# Fitting an antibody Fv to a charged surface of Spt5

The site on the transcription elongation factor Spt5 from Euryarchaeota posed a mixed chemical problem. A helix carrying both acidic and basic side chains lay beside a loop and strand with exposed backbone groups. A binder had to replace the water around these polar groups with suitable partners while covering the nonpolar atoms between them.

Target sequence: MGIYAVKTTASQETTVADMLADRDNPGVLSALVPSDVTAYVLVEAEDENAVDRAIDRIPHAHSMVEGQTSMQEVEHFLTPKPSVSGVNEGDVVEIISGPFKGEKARIKRIDESSEEVTVELHESTVPIPVTVRGDHIRVLDSEER

Starting Fv: VH: QVQLQESGPGLVAPSQSLSITCTVSGFSLTSSYVNWVRQPPGKGLEWLGMIDFDGDTGYNSALKSRLSISKDNSKSQVFLKMNSLHTDDTARYYCARKKKGALWYWGQGTTVTVSS VL: DIVLTQSPASLSASVGETVTITCRASGNVYDNLAWYQQKQGKSPQLLVYYGSNLADGVPSRFSGSGSGTQYSLKINSLQPDDFGSYYCQHGYDYTYTFGGGTKLEIK

Backbone model:
């Protein structure tokens, strides 16, 4: 029993993890997409051979990192981040869930204890503050604004 | 101990079919992938195809219309068939066990000559 | 399909020299790149898998490196037994390919 890292095509990590978990892959127990590292999936399996067999038939699963991933590294990737981590007042965001999905807005306030942000919608004729969850927004870079 | 051994016809006439058997030991075909590779005299390695533990196959796109790979798990045998032979198909044919993206174990190969 | 281009196609060197053989892929292979040695009249033998890991029993004077589309095999302090042909290989999603090979000859 061990934890193994699988290198994937960037942006396909969830697809690979779903195929590892949802298909009949003998010896594969679970798959996890790390929050802070792109292009990798962590796989809990009976042994290295189980992972090697499974990834050979999964598109976007390219190679396996030699050796096991330590439990300390796994726990690091499982530690929750606050959903408002990495946002700042004045940031321009896109709302990605809820009744305002697709709207661009500017962050006016951040409430870390409730994990919510108060935003002003760009297309409102009267600036009415709207409070949304931090995980319902995506920060836009200068080119998307 | 992992071993693979190819057995083939030696000499085959053009337009006929080639059949080669790879007999394996030291591992199970139900948990491993096997690849076929050939090497014409004095030339490089050319991948032909593979078969996975469930029996699904992949083929070299340039040769796909002429190739068929199958296996018998209970006999520990993998089969390569190639139709419509040309003299250019003269080569040493290998089977190899795949592991970790690479071909770790190779048979000694069998030479097939395509000649009238 | 990924195409692998090896260079040089042939190389002459003396015992004790260090040589480097390169393999360029037509697209990102995500370290799924292996190296093989083939001595005349023998089956290929695996040297390196996943770009940089030595196969069992391979002397440490061999090393693989690279990422993305550019990979190299380095042989430090050539021995008489190292002369032969070298191939890179990539395999992904039921499709495998070899480079054209590099023949390493004694000078």
């Amino acid at each position: 029993m061990g934890i193994y890292a699988v290198k994937t095509t960037a942006s396909q990590e969830t697809t690979v993890a779903d195929m590892l978990a949802d298909r009949d892959n003998p010896g594969v127990l679970s798959a996890l997409v790390p929050s802070d590292v792109t292009a990798y999936v962590l796989v809990e399996a009976e042994d290295e051979n189980a992972v090697d067999r499974a990834i050979d038939r999964i598109p976007h699963a390219h190679s396996m990192v030699e050796g096991q991933t330590s439990m300390q590294e796994v726990e690091h990737f499982l530690t929750p981040k606050p959903s408002v981590s990495g946002v700042n007042e004045g940031d321009v965001v896109e709302i990605i869930s809820g009744p305002f999905k697709g709207e661009k807005a500017r962050i006016k306030r951040i409430d870390e204890s409730s994990e919510e942000v108060t935003v002003e919608l760009h297309e409102s004729t009267v600036p009415i503050p709207v409070t949304v969850r931090g995980d319902h927004i995506r920060v836009l870079d200068s080119e998307e604004r | 101990q992992v071993q693979l051994q190819e057995s083939g016809p030696g000499l085959v006439a053009p337009s006929q079919s080639l059949s080669i058997t790879c007999t394996v030991s030291g591992f199970s075909l139900t948990s491993s992938y096997v690849n076929w590779v050939r090497q014409p005299p004095g030339k490089g390695l050319e991948w032909l195809g593979m078969i996975d533990f469930d029996g699904d196959t992949g083929y070299n796109s340039a040769l796909k219309s002429r190739l068929s790979i199958s296996k018998d798990n209970s006999k520990s045998q993998v089969f390569l068939k190639m139709n419509s032979l040309h003299t250019d198909d003269t080569a040493r044919y290998y089977c190899a066990r795949k592991k970790k993206g690479a071909l770790w174990y190779w048979g000694q190969g069998t030479t097939v000559t395509v000649s009238s | 399909d990924i195409v692998l281009t090896q260079s040089p196609a042939s190389l002459s060197a003396s015992v004790g020299e260090t040589v480097t053989i390169t393999c360029r892929a037509s697209g990102n292979v995500y370290d799924n790149l292996a190296w093989y040695q083939q001595k005349q009249g023998k089956s290929p033998q695996l040297l390196v898998y996943y770009g940089s890991n030595l196969a069992d029993g391979v002397p440490s004077r061999f090393s693989g490196s690279g990422s993305g589309t550019q990979y190299s095999l380095k042989i430090n302090s050539l021995q008489p037994d190292d002369f032969g042909s070298y191939y890179c290989q990539h395999g992904y999603d039921y499709t495998y390919t070899f480079g054209g090979g590099t023949k390493l000859e004694i000078k």

All structures and binding outcomes here were computed, and none was measured. Numbering is sequential along each chain rather than by an antibody scheme. Binder residues are marked VH or VL, and unmarked residues belong to the target. The starting Fv served as the first lead.

## Variant 1: VH F53G, G101E; VL Y30F, Y50M

VH changed F to G at position 53 and G to E at position 101, and VL changed Y to F at position 30 and Y to M at position 50. VH F53 had rested against R53 and R57, and VH G101 had grazed D52. VL Y30 had contacted T9, H62 and S63, and VL Y50 had covered S63 and M64.

The predicted effect on binding was strongly unfavorable. No reliable pose emerged, so the loss of aromatic packing was only a possible cause.

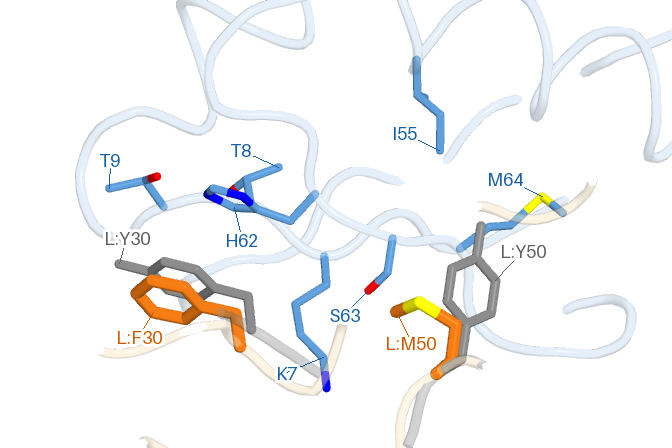
VL Y30F and Y50M are overlaid on the earlier pose near H62, S63 and M64, with old side chains gray, new ones orange and target residues blue. Dashes in these pictures mark polar contacts in a single prediction; the discussion ignores those that don't recur across predictions.

## Variant 2: VH K100A; VL Y30N, D31N, N32R

VH changed K to A at position 100, removing salt bridges to E48 and E66. VL changed Y to N at position 30, D to N at position 31 and N to R at position 32, a stretch that had engaged K7, T9, H62 and S63.

Predicted affinity decreased sharply. The Fv could not be placed with confidence, and no single substitution could be blamed.

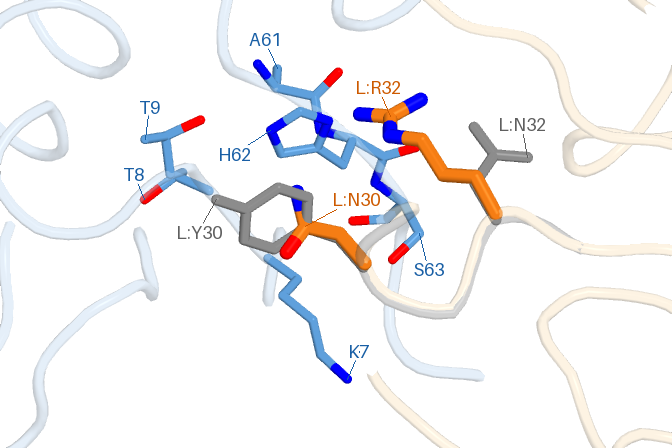
VL Y30N and N32R are overlaid on the earlier pose near T9, H62 and S63.

## Variant 3: VL N32R, Y49R, Y92I

VL changed N to R at position 32, Y to R at position 49 and Y to I at position 92. The old residues had hydrogen-bonded to the H62 backbone, E66 and the H60 backbone, respectively.

Modelled binding dropped. VL R32 paired with D56, VL R49 paired with E66, and VL I92 met P59. However, the pose shifted and VH F53 and VH D54 lost R57, which may have outweighed the new salt bridges.

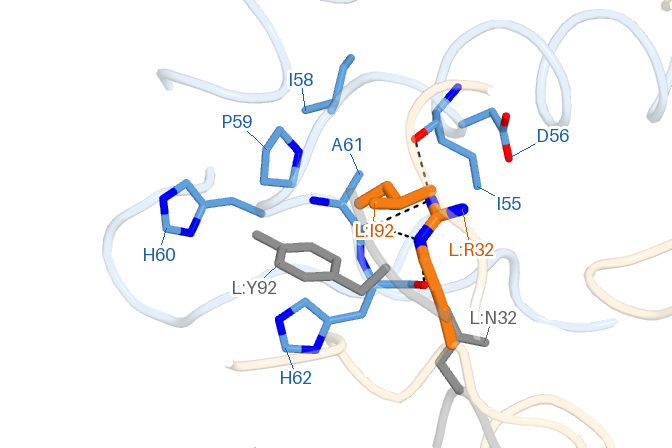
VL N32R and Y92I appear with D56, P59 and H62.

## Variant 4: VH K100A

The only substitution was K to A at position 100 of VH. The lysine had lain against E48 and paired with both E48 and E66.

Binding was predicted to be weaker. Alanine kept the backbone hydrogen bond to D52 but lost the side-chain contacts, suggesting that this position needed more reach than a methyl group offered.

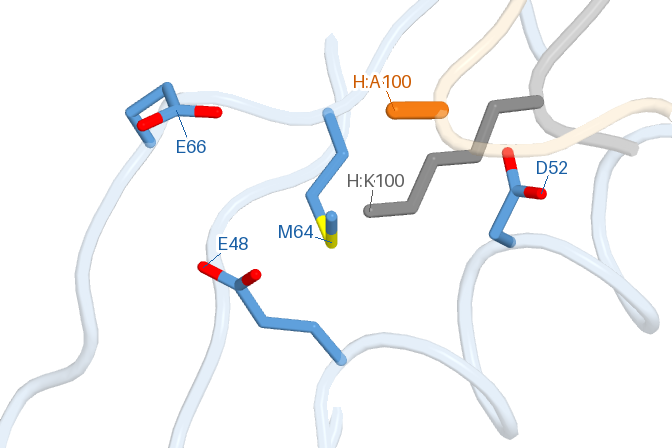
VH K100A appears with E48, D52 and E66.

## Variant 5: VH S31D, D54E; VL D93N

VH changed S to D at position 31 and D to E at position 54, where the old residues had touched R53 and paired with R57, respectively. VL changed D to N at position 93, which had grazed D56 and P59.

The computed effect on binding was favorable, and this variant became the current lead. Both VH positions kept their partners, while VH Y33 gained packing against R53 and VH K98 gained a salt bridge to D52. Adding negative charge near R53 and removing it near D56 plausibly improved the electrostatic match.

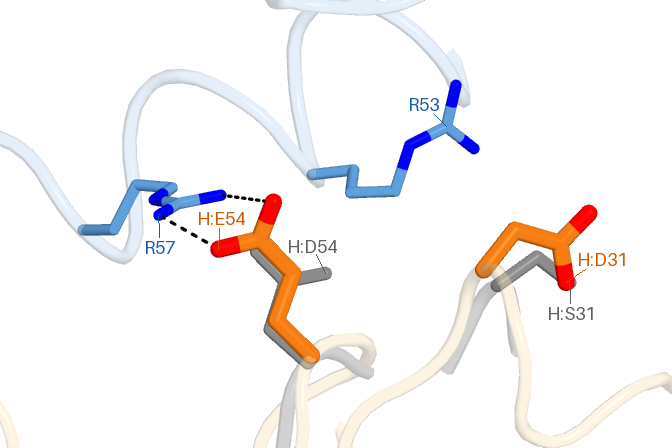
VH D54E and S31D appear with R53 and R57.

## Variant 6: VH K100H; VL Y30S, Y50L

VH changed K to H at position 100, the partner of E48 and E66. VL changed Y to S at position 30 and Y to L at position 50, whose rings had together covered H62, S63 and M64.

Expected affinity decreased greatly, and no dependable pose was found. Removing two rings and a charge may have left too little to anchor the Fv.

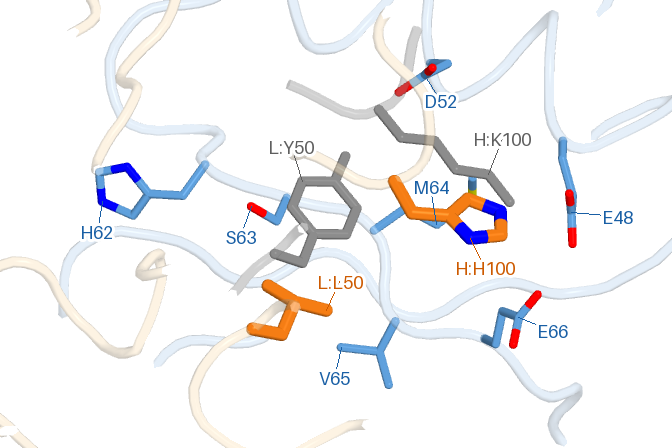
VH K100H and VL Y50L appear with E48, S63, M64 and E66.

## Variant 7: VL Y92Q

VL changed Y to Q at position 92. The tyrosine had leaned on H62 and hydrogen-bonded to the H60 backbone.

Predicted binding stayed about level, and the current lead was retained. Glutamine bonded to the backbones of I58 and A61 instead, apparently an even exchange.

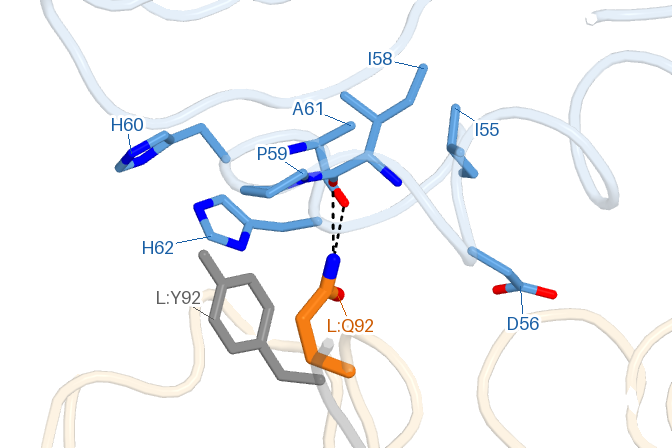
VL Y92Q appears with I58, H60, A61 and H62.

## Variant 8: VL Y30I, Y50H, Y94I

VL changed Y to I at position 30, Y to H at position 50 and Y to I at position 94. The first ring had contacted H62, the second S63 and M64, and the third R57.

Modelled binding was much weaker. VL I30 lay against K7 and H62, but VL H50 lost M64 and VL I94 had no stable partner. The shorter side chains probably could not span the same gaps.

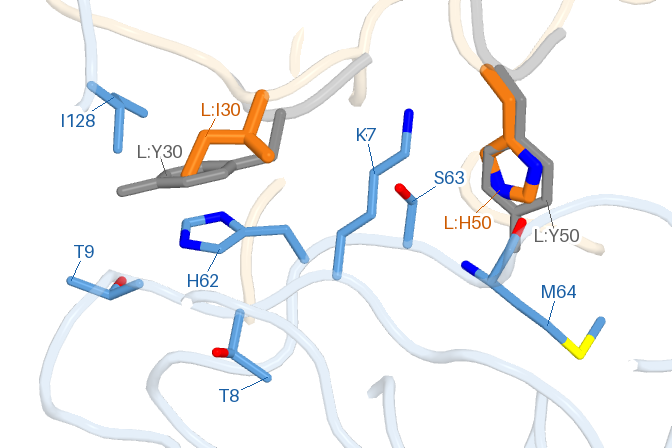
VL Y30I and Y50H appear near K7, H62 and S63, with the old binder overlaid on the new pose.

## Variant 9: VH Y33Q, K100F; VL N32R, Y92Q

VH changed Y to Q at position 33, which had contacted R53 and D56, and K to F at position 100, which had bridged E48 and E66. VL changed N to R at position 32 and Y to Q at position 92, formerly bonded to the H62 and H60 backbones.

The predicted effect on binding was favorable, and all four substitutions entered the current lead. VH F100 spread across E48, D52, M64 and E66, while VH Q33 only grazed D56. VL R32 paired with D56 and kept the H62 bond, and VL Q92 bonded to the A61 backbone.

Acidic side chains contain methylene groups, so a ring covering these and a methionine could plausibly replace exposed salt bridges. The credit nevertheless belonged to the combination, since VL R32 had also appeared in two poorer variants.

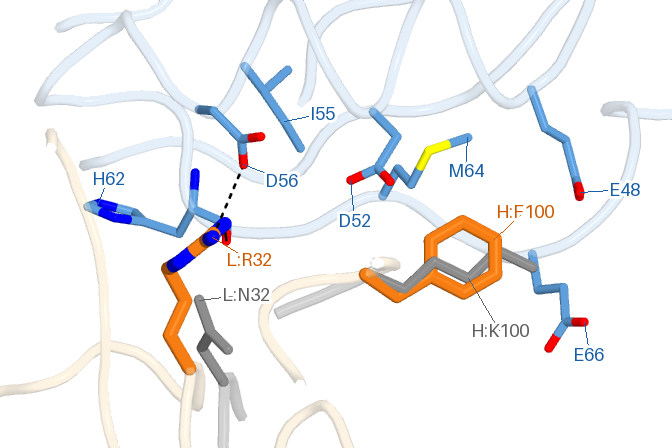
VH K100F and VL N32R appear with E48, D56, H62 and M64.

## Variant 10: VH D31F, F53L; VL N93D

VH changed D to F at position 31, whose backbone had bonded to N49, and F to L at position 53, which had covered P26, R53 and R57. VL changed N to D at position 93, a backbone partner of D56.

Computed affinity decreased steeply. VH F31 kept its bond, but VH L53 reached only R53. VL D93 paired with R57, while the salt bridges from VH E54 to R57 and VL R32 to D56 disappeared. Reduced packing and competition for R57 were possible causes.

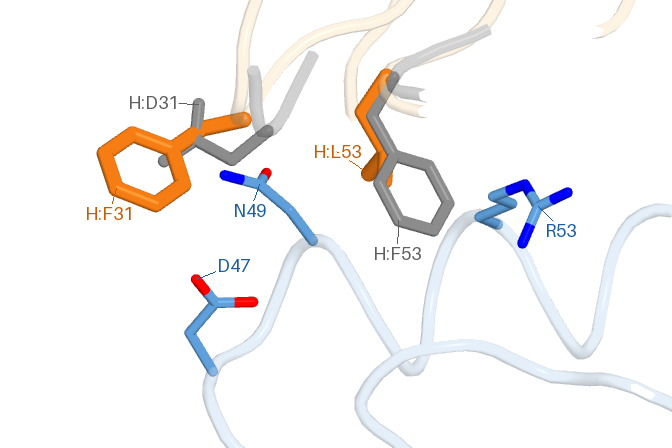
VH F53L and D31F appear near N49 and R53, with the old binder overlaid on the new pose.

## Variant 11: VH Q33R

VH changed Q to R at position 33, where glutamine had only brushed D56.

Predicted binding dropped. Arginine formed salt bridges to D52 and D56, but VH K98 lost D52, VH F100 lost E66, and VL Y50 lost its bond to M64. The added cation probably competed for acids that already had partners.

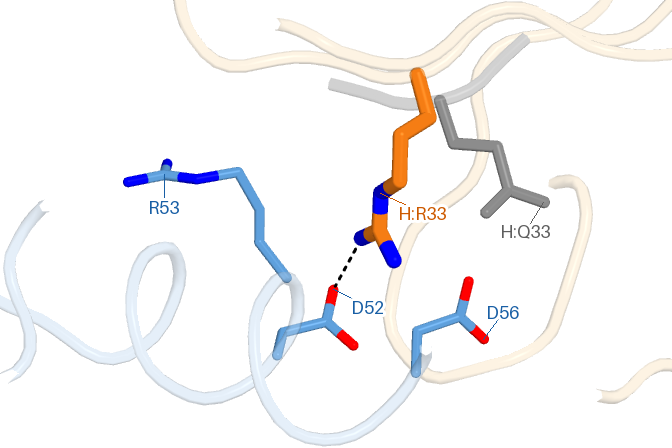
VH Q33R appears with D52, R53 and D56.

## Variant 12: VH F53V, F100L; VL Y94S

VH changed F to V at position 53 and F to L at position 100, replacing the rings over R53 and M64 and their neighbors. VL changed Y to S at position 94, which had hydrogen-bonded to R57.

Binding was expected to be weaker. VH V53 lost P26 and R57, VH L100 lost packing against E48 and D52, and VL S94 no longer reached R57. The smaller side chains apparently covered too little surface.

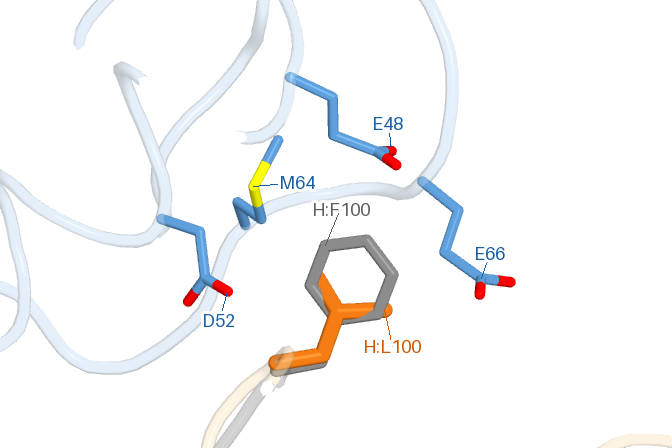
VH F100L appears with E48, D52, M64 and E66.

## Variant 13: VH K98T

VH changed K to T at position 98. The lysine had formed salt bridges to D52 and D56.

The modelled effect on binding was favorable, making this variant the current lead. Threonine scarcely contacted D56, but VL Q92 gained packing against D56 and P59, as did VL Y49 against E66. With VL R32 already serving D56, the lysine may have cost more in desolvation and charge crowding than it returned.

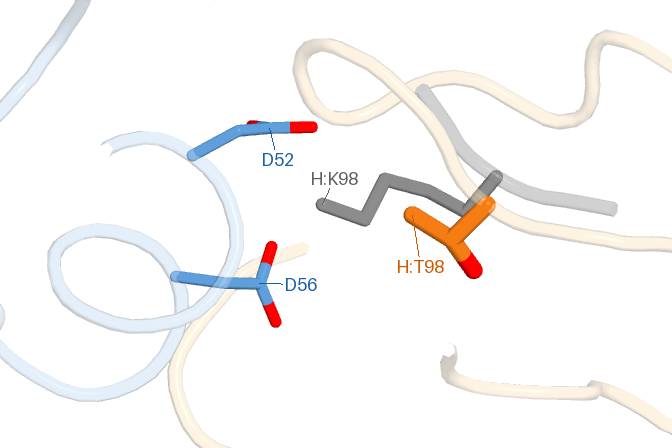
VH K98T appears with D52 and D56.

## Variant 14: VH R97N; VL Y30S, N53R, Y94T

VH changed R to N at position 97, which had grazed N49. VL changed Y to S at position 30, N to R at position 53 and Y to T at position 94. These had covered H62, brushed E66 and leaned on R57, respectively.

Predicted affinity decreased. VL S30 still met H62, and VL R53 reached E66 and the M64 backbone. However, VH F100 and VL Y49 lost E66, and neither VH N97 nor VL T94 held a partner. The new arginine seemed to displace existing contacts.

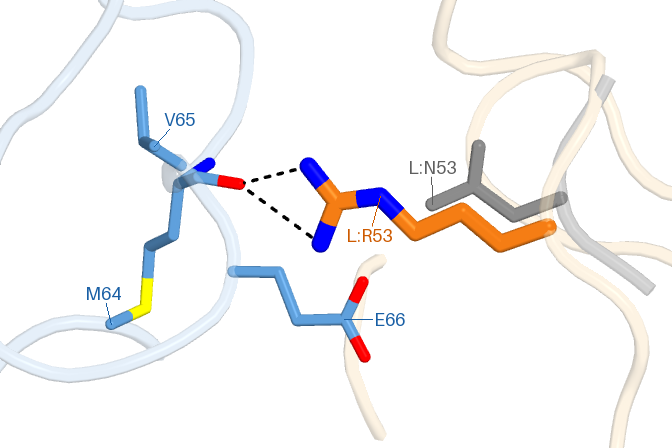
VL N53R appears with M64, V65 and E66.

## Variant 15: VH F100D; VL N93F, Y94W

VH changed F to D at position 100, which had covered E48, D52, M64 and E66. VL changed N to F at position 93, a partner of D56 and P59, and Y to W at position 94, a partner of R57.

Computed binding dropped sharply, leaving no trustworthy pose. Repulsion of the aspartate by three target acids was a likely contributor, although the bulkier VL residues could also have interfered.

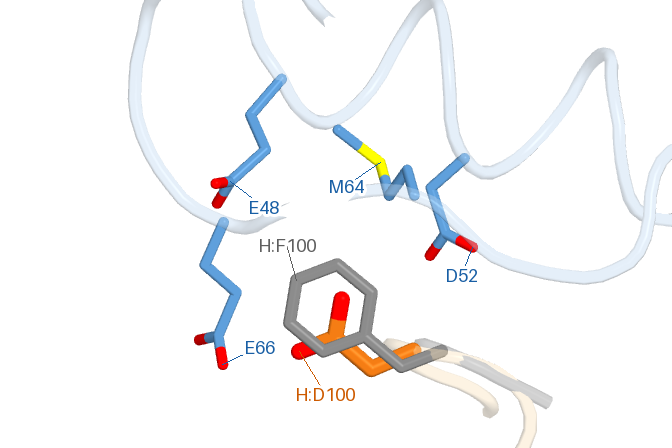
VH F100D is overlaid on the earlier pose near E48, D52 and E66.

## Variant 16: VL Y50K

VL changed Y to K at position 50. The tyrosine had rested on S63 and hydrogen-bonded to the M64 backbone.

Predicted binding was far weaker. Lysine only skimmed M64, and both VH F100 and VL Y49 lost E66. The tyrosine probably supported its neighbors as well as gripping the strand, consistent with the large losses in every variant that replaced it.

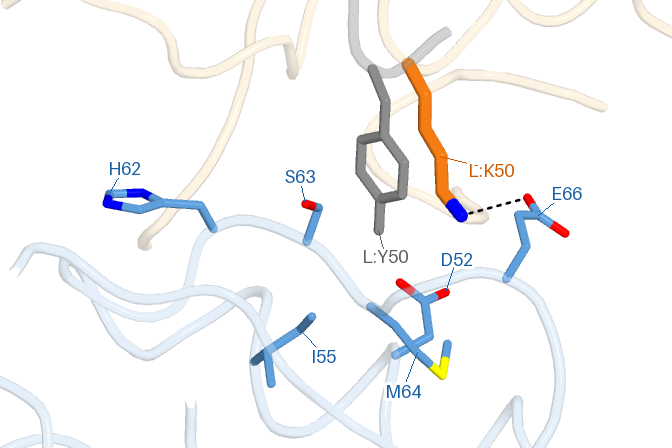
VL Y50K appears with S63, M64 and E66.

## The final design and what the target favored

Variant 13 was the best design, with a confidently modelled interface and predicted binding far better than that of the starting Fv. It carried the substitutions of variants 5, 9 and 13.

Final Fv: VH: QVQLQESGPGLVAPSQSLSITCTVSGFSLTDSQVNWVRQPPGKGLEWLGMIDFEGDTGYNSALKSRLSISKDNSKSQVFLKMNSLHTDDTARYYCARTKFGALWYWGQGTTVTVSS VL: DIVLTQSPASLSASVGETVTITCRASGNVYDRLAWYQQKQGKSPQLLVYYGSNLADGVPSRFSGSGSGTQYSLKINSLQPDDFGSYYCQHGQNYTYTFGGGTKLEIK

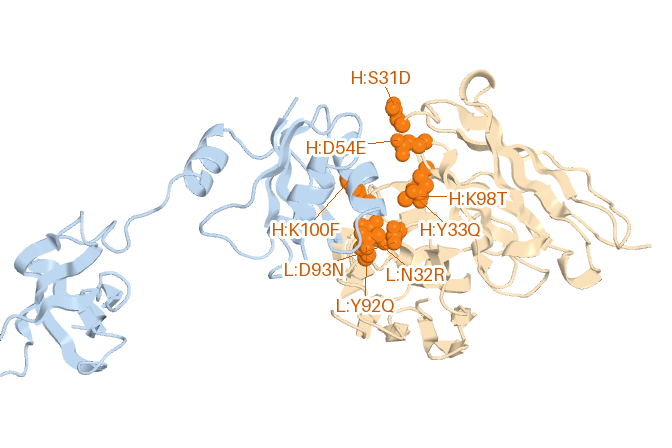
The final complex shows the target in pale blue and the binder in pale orange, with side chains that differ from the start as orange spheres.

The predictions favored aromatic coverage of this charged site. The clearest case was VL Y50, with its ring against S63 and its hydrogen bond to the M64 backbone. VH F100 covered M64 and the surrounding acids, VL Y49 held E66, VL Y30 met H62, and VH F53 and VL Y94 both lay against R57, although these rings were tested only in combinations.

Among polar residues, the predictions favored acids at VH 31 and 54 facing R53 and R57, arginine at VL 32 facing D56, and neutral amides at VL 92 and 93 near the end of the helix. With that arginine present, neutral residues fared better than cations at VH 33 and 98. The predictions argued against shrinking the aromatic residues, placing an acid at VH 100, or adding charges that competed for a target residue that already had a partner.